An antibody Fv against a Solanaceae ubiquitin-like domain

The binder covers one helix of the target and the loop that follows it, a surface mixing lysines, hydrophobic side chains and acidic residues. The target is a ubiquitin-like domain-containing protein from Solanaceae, possibly just one domain of it.

Target sequence: MAGGPRIRIKVESPTSKFYTEVRGNSTVKELMKIIIKVWGDEYMSVYHKSTKMKSDQPLSAYHIKDGSIVKIKIFAEPPDEPPQRPTWTRQPLASGHST

Starting Fv: VH: QVQLQQSAAELARPGASVKMSCKASGYNIKYRSIHWVKQRPGQGLEWIGYILPSYDMTEYNQNFKDKTTLTADKSSSTAYMQLNSLTSEDSAVYYCARQGRGNKLDYWGQGTLVTVSA VL: DIVLTQSPASLAVSLGQRATISCRASESVNLPGRNRLNWFQQTPGQPPKLLIYGASNLHSGVPARFSGSGSGTDFSLNIHPMEEDDTAMYFCQQNLDMRITFGGGTKLEIK

Predicted structure:
């Protein structure tokens, strides 16, 4: 079949889920665009089992097939309200790497 | 403190193009979509489209699909909107707005006035 | 496109009284447990200011006299008690799937 068959997958977040169809040769990026439109959360990682998927890779590289589950993890980001910043600016202290 | 600073007012002739900017500070532009909104004098709000830089993702209102181009430069933390083939109908204030968590437009630029006159 | 119809187009309310603005969507803006309808205030010469998101959630820094209600297709913004600073235009806005539409606006002023 040209383009590969459509597969139905389940997308899970910590609090919600939905089902969608994609072609097996779709990229992870294409799946992430679908998730963003459904949930509107731009700051996520997607996982199949324990493997974090790279956005430029095809879903097939992660063995995603009909009935597979993709889980999302929301990235930590600053609060929707900006933090109060001091009126002074300092260079950060050198990062402490123990030797 | 999140802030969106828009470029200065534009005066243009019919048929020309203008490109305006929306510079973001206080957050990382690549992780939040920027929406663009048109408002003609004394009129309501009209959605133009959005850009989400992390995914090179854009969508346009059908009415603006052939009129506008949305881009972003992540290194300068700046979103851009180009308007082409200007007519008097394009005379308006144009806002950029950030989409925050929960699908809310929580921060807005001050607007860029575009005036198209012969 | 999801059409948002606001009513009334203009409204005059006495200080201390209740102002109620309605917004009706042509299609449901509800994903289960999530109404993707927001409310904005706009004073002349200023950008819109977010008041309410998700139909009923008060945005940070917005006074508690503002409240939102509704689900699916029918939504309301309430202002009680009405204060002088509340004279403005008010817009509902849906963002179900990142393709935004706005209501036509309601002009609110002191009677």
């Amino acid at each position: 079949m040209a383009g590969g068959p459509r597969i139905r997958i389940k997308v899970e977040s910590p609090t919600s889920k939905f089902y969608t169809e994609v072609r097996g040769n779709s990229t992870v990026k294409e799946l992430m665009k679908i998730i963003i439109k459904v949930w509107g959360d731009e700051y996520m990682s997607v996982y199949h089992k324990s493997t974090k998927m790279k956005s430029d890779q095809p879903l097939s590289a992660y063995h995603i097939k009909d009935g597979s589950i993709v889980k999302i993890k929301i990235f930590a980001e600053p609060p929707d309200e900006p933090p109060q910043r001091p009126t002074w600016t300092r260079q950060p202290l050198a990062s402490g790497h123990s030797t | 403190q999140v802030q969106l600073q828009q470029s200065a007012a534009e005066l243009a002739r019919p048929g020309a193009s203008v490109k305006m900017s929306c510079k973001a500070s206080g957050y990382n532009i690549k992780y939040r979509s920027i929406h663009w909104v048109k408002q003609r004098p004394g009129q309501g709000l009209e959605w133009i489209g959005y850009i989400l830089p992390s995914y090179d993702m854009t969508e346009y209102n059908q009415n603006f699909k052939d009129k506008t181009t949305l881009t972003a430069d992540k290194s300068s933390s700046t979103a851009y909107m180009q308007l082409n083939s200007l007519t008097s109908e394009d005379s308006a204030v144009y806002y950029c707005a950030r989409q925050g968590r929960g699908n809310k437009l929580d921060y807005w630029g001050q607007g860029t006035l575009v005036t198209v006159s012969a | 496109d999801i059409v948002l119809t606001q009513s009334p187009a203009s409204l005059a309310v006495s200080l201390g009284q209740r102002a109620t603005i309605s917004c009706r969507a042509s299609e449901s803006v509800n994903l289960p447990g999530r109404n993707r309808l927001n409310w904005f205030q706009q004073t002349p010469g200023q950008p819109p200011k977010l008041l309410i998101y998700g139909a009923s959630n008060l945005h940070s820094g917005v006074p508690a006299r503002f409240s939102g209600s509704g689900s699916g297709t029918d939504f309301s913004l309430n202002i009680h008690p009405m204060e002088e600073d509340d004279t403005a235009m008010y817009f509902c806005q849906q963002n179900l799937d990142m393709r935004i539409t706005f209501g036509g606006g309601t002009k609110l002023e002191i009677k």

H: and L: mark the binder's heavy and light chains, and unprefixed residues belong to the target. Numbering runs sequentially along each chain, following no antibody scheme. Every structure and change in binding here is computed, and none has been checked by experiment. Each mutant is built on and compared with the incumbent, the best design so far, which changes only when a mutant beats it.

Does H:R98D/L:R36W hurt or help binding? H:Arg98 in CDR-H3 has no steady target contact, while L:Arg36 in CDR-L1 hydrogen-bonds to the Val38 backbone.

Prediction: It hurts badly. No reliable complex emerges. The charge reversal may disturb the base of CDR-H3, or tryptophan may crowd the helix end, but the two cannot be separated.

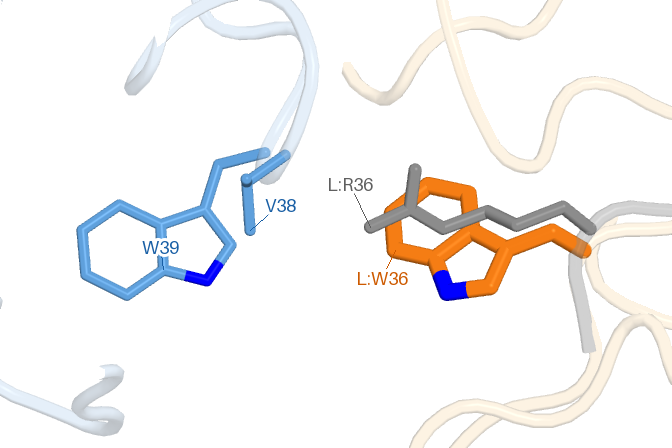
L:R36W overlaid on the earlier pose near Val38 and Trp39, with the old side chain gray, the new one orange and target residues blue. Each close-up shows one of several predicted models, with close polar atoms joined by dashes; a bond that most other predictions lack is treated as absent in the text.

Could H:G102Q cost the binder some grip? H:Gly102 in CDR-H3 makes no lasting contact with the target.

Prediction: No, the grip stays about the same. The pose shifts, the glutamine grazes Asp41, and H:Arg32 loses its hydrogen bond to Tyr43. There seems to be room for a side chain, but little reward.

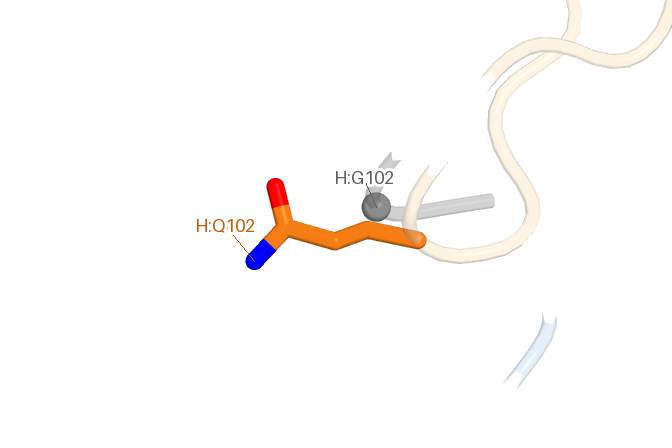
H:G102Q, with no target residue close enough to draw.

Is binding better or worse with H:R32M/H:L52F/H:Y55F/H:Y107W? H:Arg32 in CDR-H1 lies against Tyr43 and hydrogen-bonds to it. In CDR-H2, H:Leu52 touches Ile36, and H:Tyr55 covers Lys29, Met32 and Ile36. H:Tyr107 has no steady contact.

Prediction: Much worse. The binder cannot be placed with confidence. Methionine cannot reproduce arginine's hydrogen bonding, and phenylalanine may be too bulky at H:52, though any of the four could be responsible.

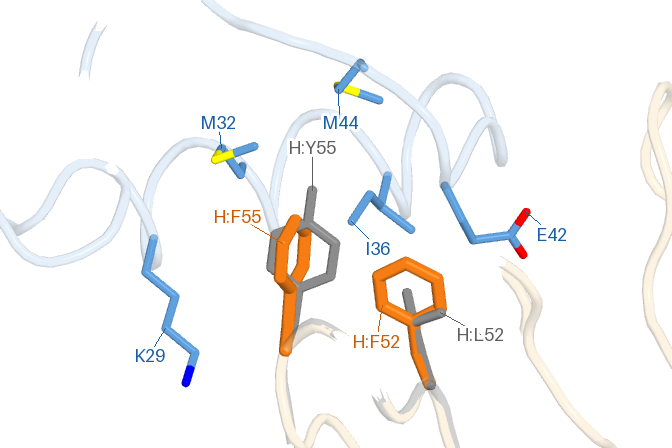
H:Y55F and H:L52F overlaid on the earlier pose near Lys29, Met32 and Ile36.

Does H:R32K/L:S60V hurt or help? H:Arg32 holds Tyr43 as before, and L:Ser60 in CDR-L2 makes no regular contact.

Prediction: It hurts, and the pose becomes uncertain. Lysine keeps the charge but lacks the flat guanidinium group, which may matter in this pose. The valine could also contribute.

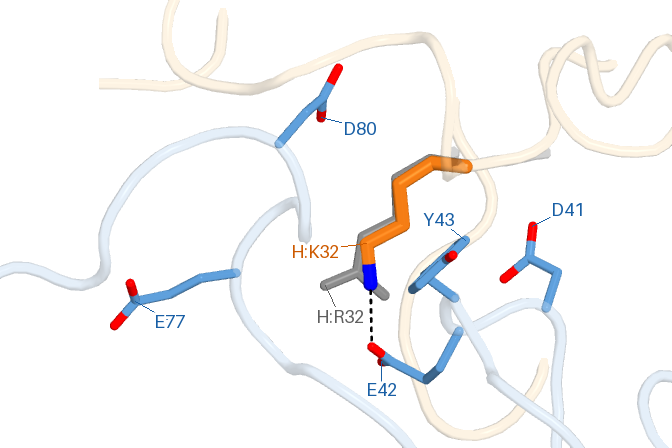
H:R32K beside Asp41, Glu42 and Tyr43.

Could H:Y55E loosen the grip? The tyrosine rests across Lys29, Met32 and Ile36 on the helix.

Prediction: Yes, severely, and no dependable pose remains. Glutamate might seem a good partner for Lys29, but this patch consists largely of hydrophobic side chains and the lysine's carbon stem, which probably need the ring.

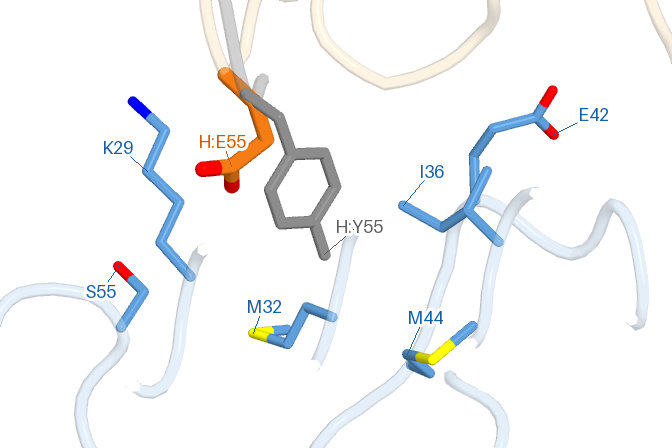
H:Y55E overlaid on the earlier pose near Lys29, Met32 and Ile36.

Does H:S54Q/H:R101S/H:N103S/L:P32A leave binding better or worse? In CDR-H3, H:Arg101 brushes Ile74 and Phe75, and H:Asn103 brushes Trp39 and Gly40. H:Ser54 and L:Pro32 have no steady contacts.

Prediction: Better, and this mutant becomes the incumbent. The pose shifts, H:Ser101 hydrogen-bonds to Glu42, and L:Ala32 lightly touches Val38 and Trp39. H:Gln54 and H:Ser103 make no lasting contact. Smaller side chains may let CDR-H3 settle against the acidic loop, but the gain belongs to the set.

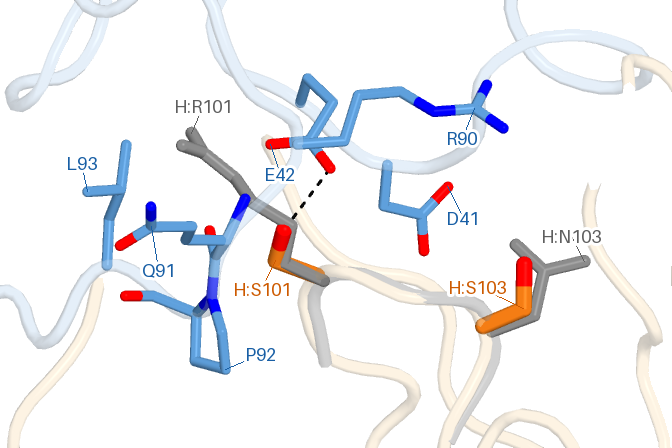
H:R101S and H:N103S near Asp41 and Glu42, with the old binder overlaid on the new pose.

Does H:R32K/H:L52S/H:Y55F/L:R36P hurt or help? H:Arg32 now bonds to the Asp41 backbone and lies against Tyr43. H:Leu52 touches Ile36, H:Tyr55 covers Lys29, Met32, Lys33 and Ile36, and L:Arg36 bonds to the Val38 backbone.

Prediction: Neither; binding is about level. H:Phe55 keeps all four neighbors, suggesting that the ring matters more than the hydroxyl. H:Lys32 retains the arginine's contacts, so lysine can serve in this background. H:Ser52 only grazes Ile36, and L:Pro36 has no steady partner. As the pose shifts, new backbone bonds from H:Gly100 and H:Ser101 to Asp41 may offset losses that include the salt bridge from H:Asp56 to Lys29.

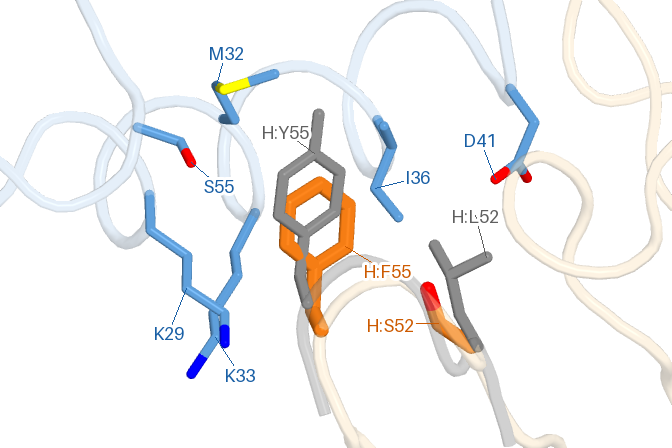
H:Y55F and H:L52S beside Lys29, Met32, Lys33 and Ile36.

Could H:Y55D cost some grip? The incumbent's tyrosine spans Lys29, Met32, Lys33 and Ile36.

Prediction: Yes, a great deal. No trustworthy complex forms. Despite the two nearby lysines, a short carboxylate apparently cannot replace a broad aromatic surface.

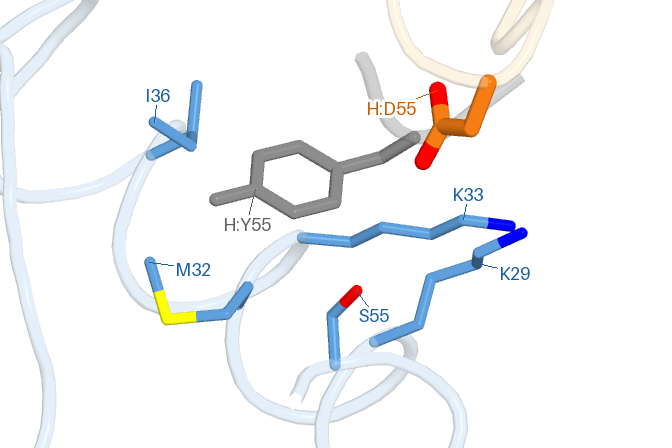
H:Y55D overlaid on the earlier pose near Lys29, Met32, Lys33 and Ile36.

Is binding better or worse with H:Y55S/L:A32R? H:Tyr55 covers the same helical patch, and L:Ala32 in CDR-L1 just reaches Val38 and Trp39.

Prediction: Far worse, with no settled pose. Serine would leave the patch uncovered even without adding a charge, though the large arginine may share the blame.

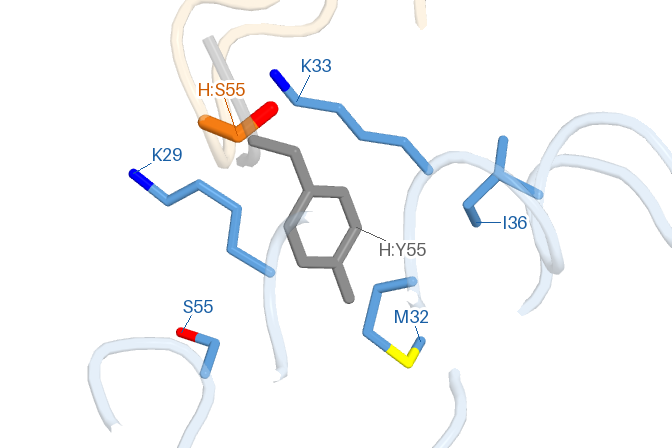
H:Y55S overlaid on the earlier pose near Lys29, Met32, Lys33 and Ile36.

Does H:M57Y hurt or help? H:Met57 in CDR-H2 lies along Lys33 and Lys37.

Prediction: It hurts greatly, leaving the binder's position unresolved. Flexible methionine can follow the lysine stems, whereas a wide, rigid ring probably does not fit.

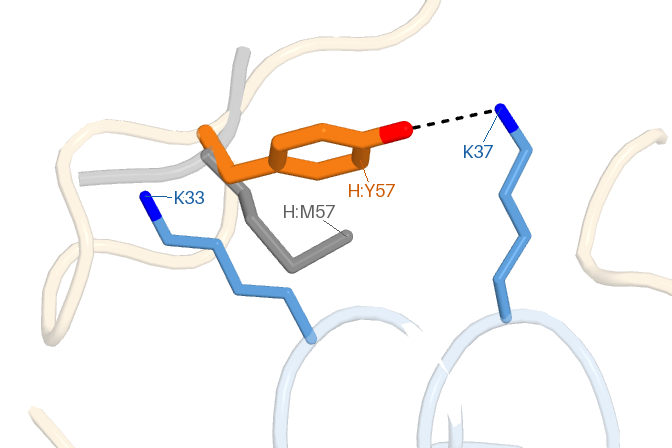
H:M57Y beside Lys33 and Lys37.

Could H:S101F/L:R36K weaken the grip? H:Ser101 hydrogen-bonds to Glu42, and L:Arg36 to the Val38 backbone.

Prediction: Yes, the grip loosens. H:Phe101 leans against Glu42 without a hydrogen bond, while L:Lys36 bonds to the backbones of Lys37 and Val38. The pose shifts and L:Arg34 meets Trp39, but H:Met57 loses its contact with Lys37 and L:Asp97 its bond to it. Those losses and the missing serine bond plausibly outweigh the gains.

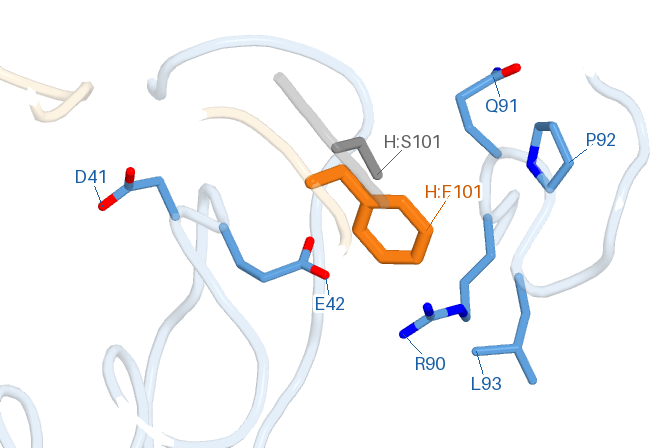
H:S101F beside Asp41 and Glu42.

Does L:D97L leave binding better or worse? L:Asp97 in CDR-L3 hydrogen-bonds to Lys37 through its backbone.

Prediction: Better, making this the new incumbent. Leucine nestles against Lys37 and Val38, and L:Ala32 gains firmer contact with Trp39. The aspartate formed no salt bridge, so a hydrophobic side chain likely makes better use of the lysine stem and the valine.

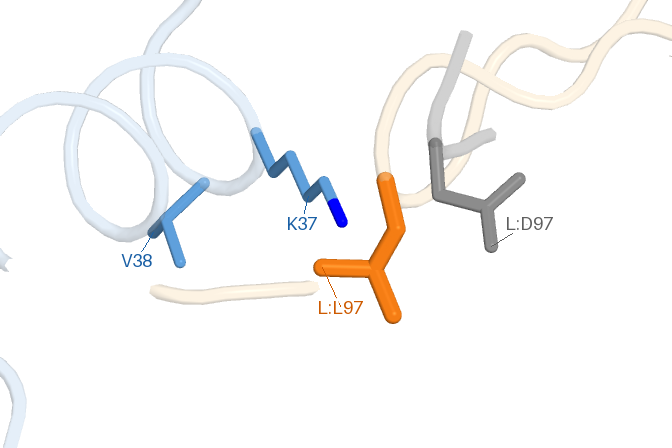
L:D97L beside Lys37 and Val38.

Does H:L52F/H:S103D/L:L31E/L:R36Y hurt or help? H:Leu52 touches Ile36, and H:Ser103 skims Trp39 and Gly40. L:Leu31 rests against Val38, whose backbone bonds to L:Arg36.

Prediction: It hurts heavily, and no convincing pose is found. Glutamate puts a charge beside a hydrophobic valine, and aspartate adds one near the acidic loop. Phenylalanine at H:52 again accompanies a large loss, but no cause is isolated.

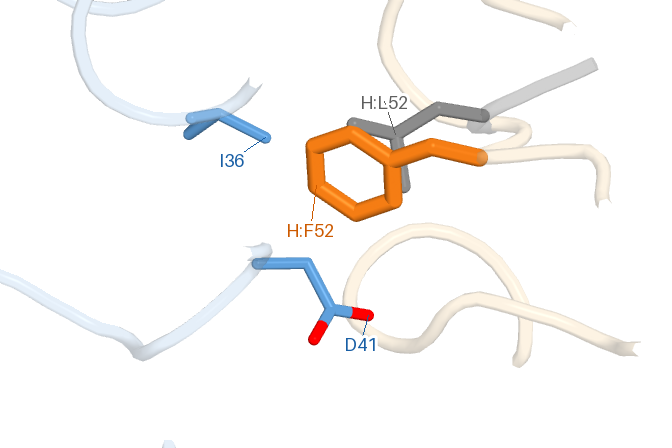
H:L52F beside Ile36 and Asp41.

Could H:R32V/L:M98Y cost some grip? H:Arg32 hydrogen-bonds to Tyr43 and the Asp41 backbone and also lies against Tyr43. L:Met98 in CDR-L3 touches Ile36 and Lys37.

Prediction: Yes, the grip loosens sharply. H:Val32 touches Tyr43 and Pro78 but makes neither bond, and L:Tyr98 keeps only Ile36. In the shifted pose, H:Tyr31 leaves Tyr43 and H:Ser33 loses its bonds to Asp41. New bonds from H:Gln99 to Tyr43 and L:Arg36 to Trp39 apparently cannot make up for the disrupted CDR-H1 network. Either substitution could drive the shift.

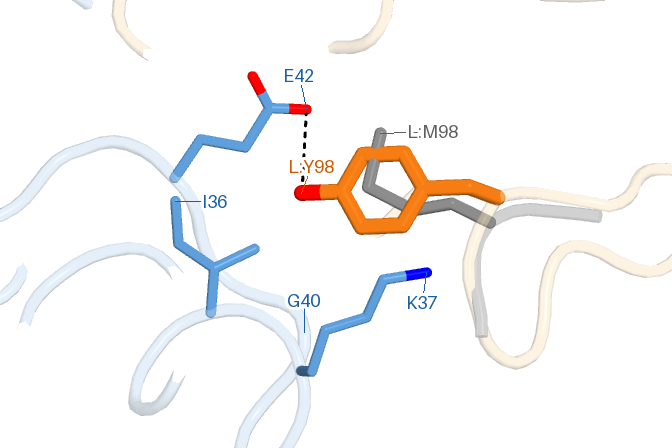
L:M98Y near Ile36 and Lys37, with the old binder overlaid on the new pose.

Is binding better or worse with H:Y55D in the present incumbent? H:Tyr55 still contacts Lys29, Met32, Lys33 and Ile36.

Prediction: Much worse, again without a reliable pose. The leucine at L:97 evidently does not compensate for removing the ring.

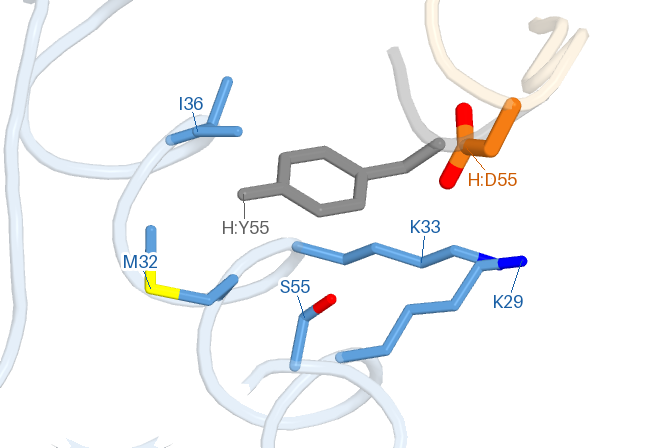
H:Y55D overlaid on the earlier pose beside Lys29, Met32, Lys33 and Ile36.

Does H:Y31L/H:Y55T/H:E59R/H:G102N hurt or help? H:Tyr31 touches Tyr43, Pro78 and Pro79 and hydrogen-bonds to Glu81. H:Tyr55 covers its helical patch, H:Glu59 forms a salt bridge with Lys37, and the H:Gly102 backbone bonds to Glu42.

Prediction: It hurts badly, and the complex is poorly defined. Two aromatic contacts are removed and a positive charge now faces Lys37, so several explanations are plausible.

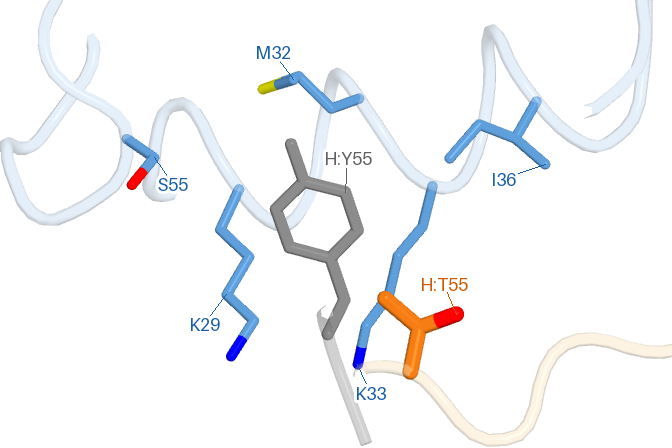
H:Y55T beside Lys29, Met32, Lys33 and Ile36.

Could H:Y55N/L:A32P loosen the grip? H:Tyr55 lies across the helix, while L:Ala32 touches Trp39 and hydrogen-bonds through its backbone to Ser16.

Prediction: Yes, drastically, with no credible pose. Asparagine, like the other nonaromatic replacements, probably covers too little of the patch. Restoring proline may also constrain CDR-L1, and it removes a backbone NH.

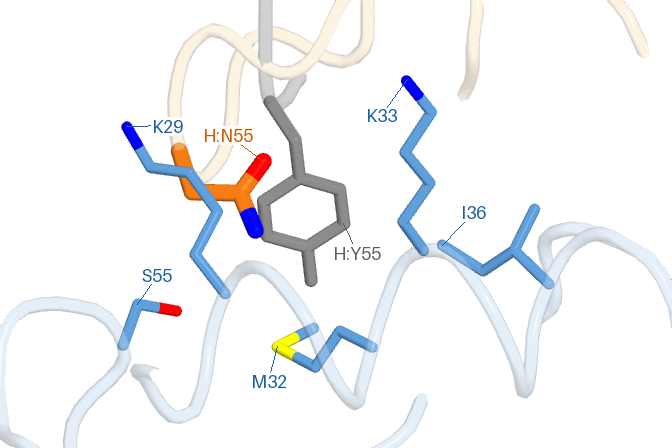
H:Y55N beside Lys29, Met32, Lys33 and Ile36.

Does H:G102Q/L:R36L leave binding better or worse? The H:Gly102 backbone bonds to Glu42, and L:Arg36 bonds to the Val38 backbone.

Prediction: Better, and the mutant becomes the incumbent. H:Gln102 keeps the backbone bond, while L:Leu36 has no steady contact. L:Arg34 now bonds to the Val38 backbone and lies against Trp39, and L:Ala32 gains a backbone bond to Trp39. Removing one arginine may let its neighbor take over and seat CDR-L1 more closely. H:G102Q alone was neutral, but in a different background, so neither substitution can claim the gain.

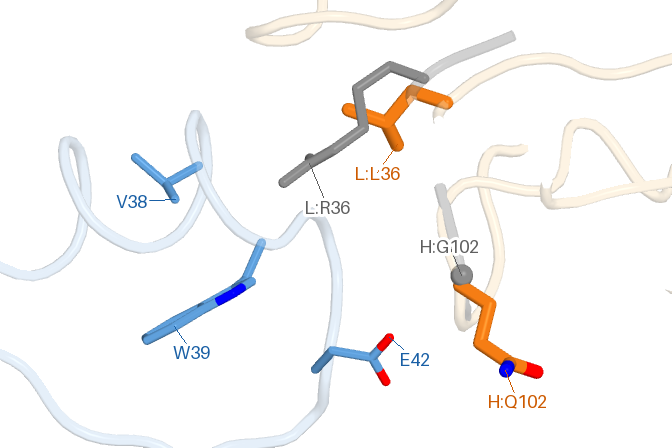
H:G102Q and L:R36L near Val38, Trp39 and Glu42.

This incumbent is the best design overall, carrying H:S54Q/H:R101S/H:G102Q/H:N103S/L:P32A/L:R36L/L:D97L. It is predicted to bind far better than the starting Fv, with a confidently modelled interface.

Final Fv: VH: QVQLQQSAAELARPGASVKMSCKASGYNIKYRSIHWVKQRPGQGLEWIGYILPQYDMTEYNQNFKDKTTLTADKSSSTAYMQLNSLTSEDSAVYYCARQGSQSKLDYWGQGTLVTVSA VL: DIVLTQSPASLAVSLGQRATISCRASESVNLAGRNLLNWFQQTPGQPPKLLIYGASNLHSGVPARFSGSGSGTDFSLNIHPMEEDDTAMYFCQQNLLMRITFGGGTKLEIK

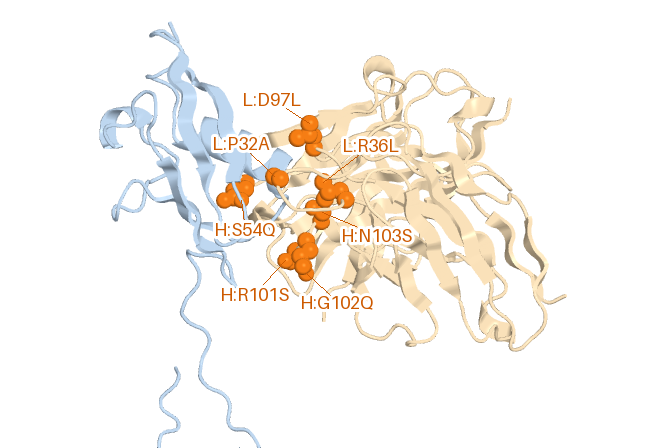
The final complex, with the target pale blue, the binder pale orange and side chains that differ from the start as orange spheres.

Along the helix, the predictions favor hydrophobic cover, including over the lysine stems. H:55 needs an aromatic ring across Lys29, Met32, Lys33 and Ile36, and every nonaromatic replacement tried comes with a large predicted loss. Leucine at H:52 and L:97 and methionine at H:57 and L:98 cover the stretch from Lys33 to Val38, while H:Glu59 pairs with the charge of Lys37. At the helix end, the favored CDR-L1 has L:Leu31 against Val38, small L:Ala32 against Trp39 and L:Arg34 bonding to the backbone. Arginine at L:36 is dispensable.

At the loop from Asp41 to Tyr43, the predictions favor hydrogen-bonding partners: a long basic side chain at H:32, serine at H:33 and H:101, and the backbone of H:102, with H:Tyr31 against Tyr43 and Pro78. They argue against tyrosine at H:57 and against trading the H:55 ring for an acid merely because lysines are near. Less certainly, since these come only in combinations, they disfavor aromatic rings at H:52, H:101, L:36 and L:98, and hydrophobic residues at H:32.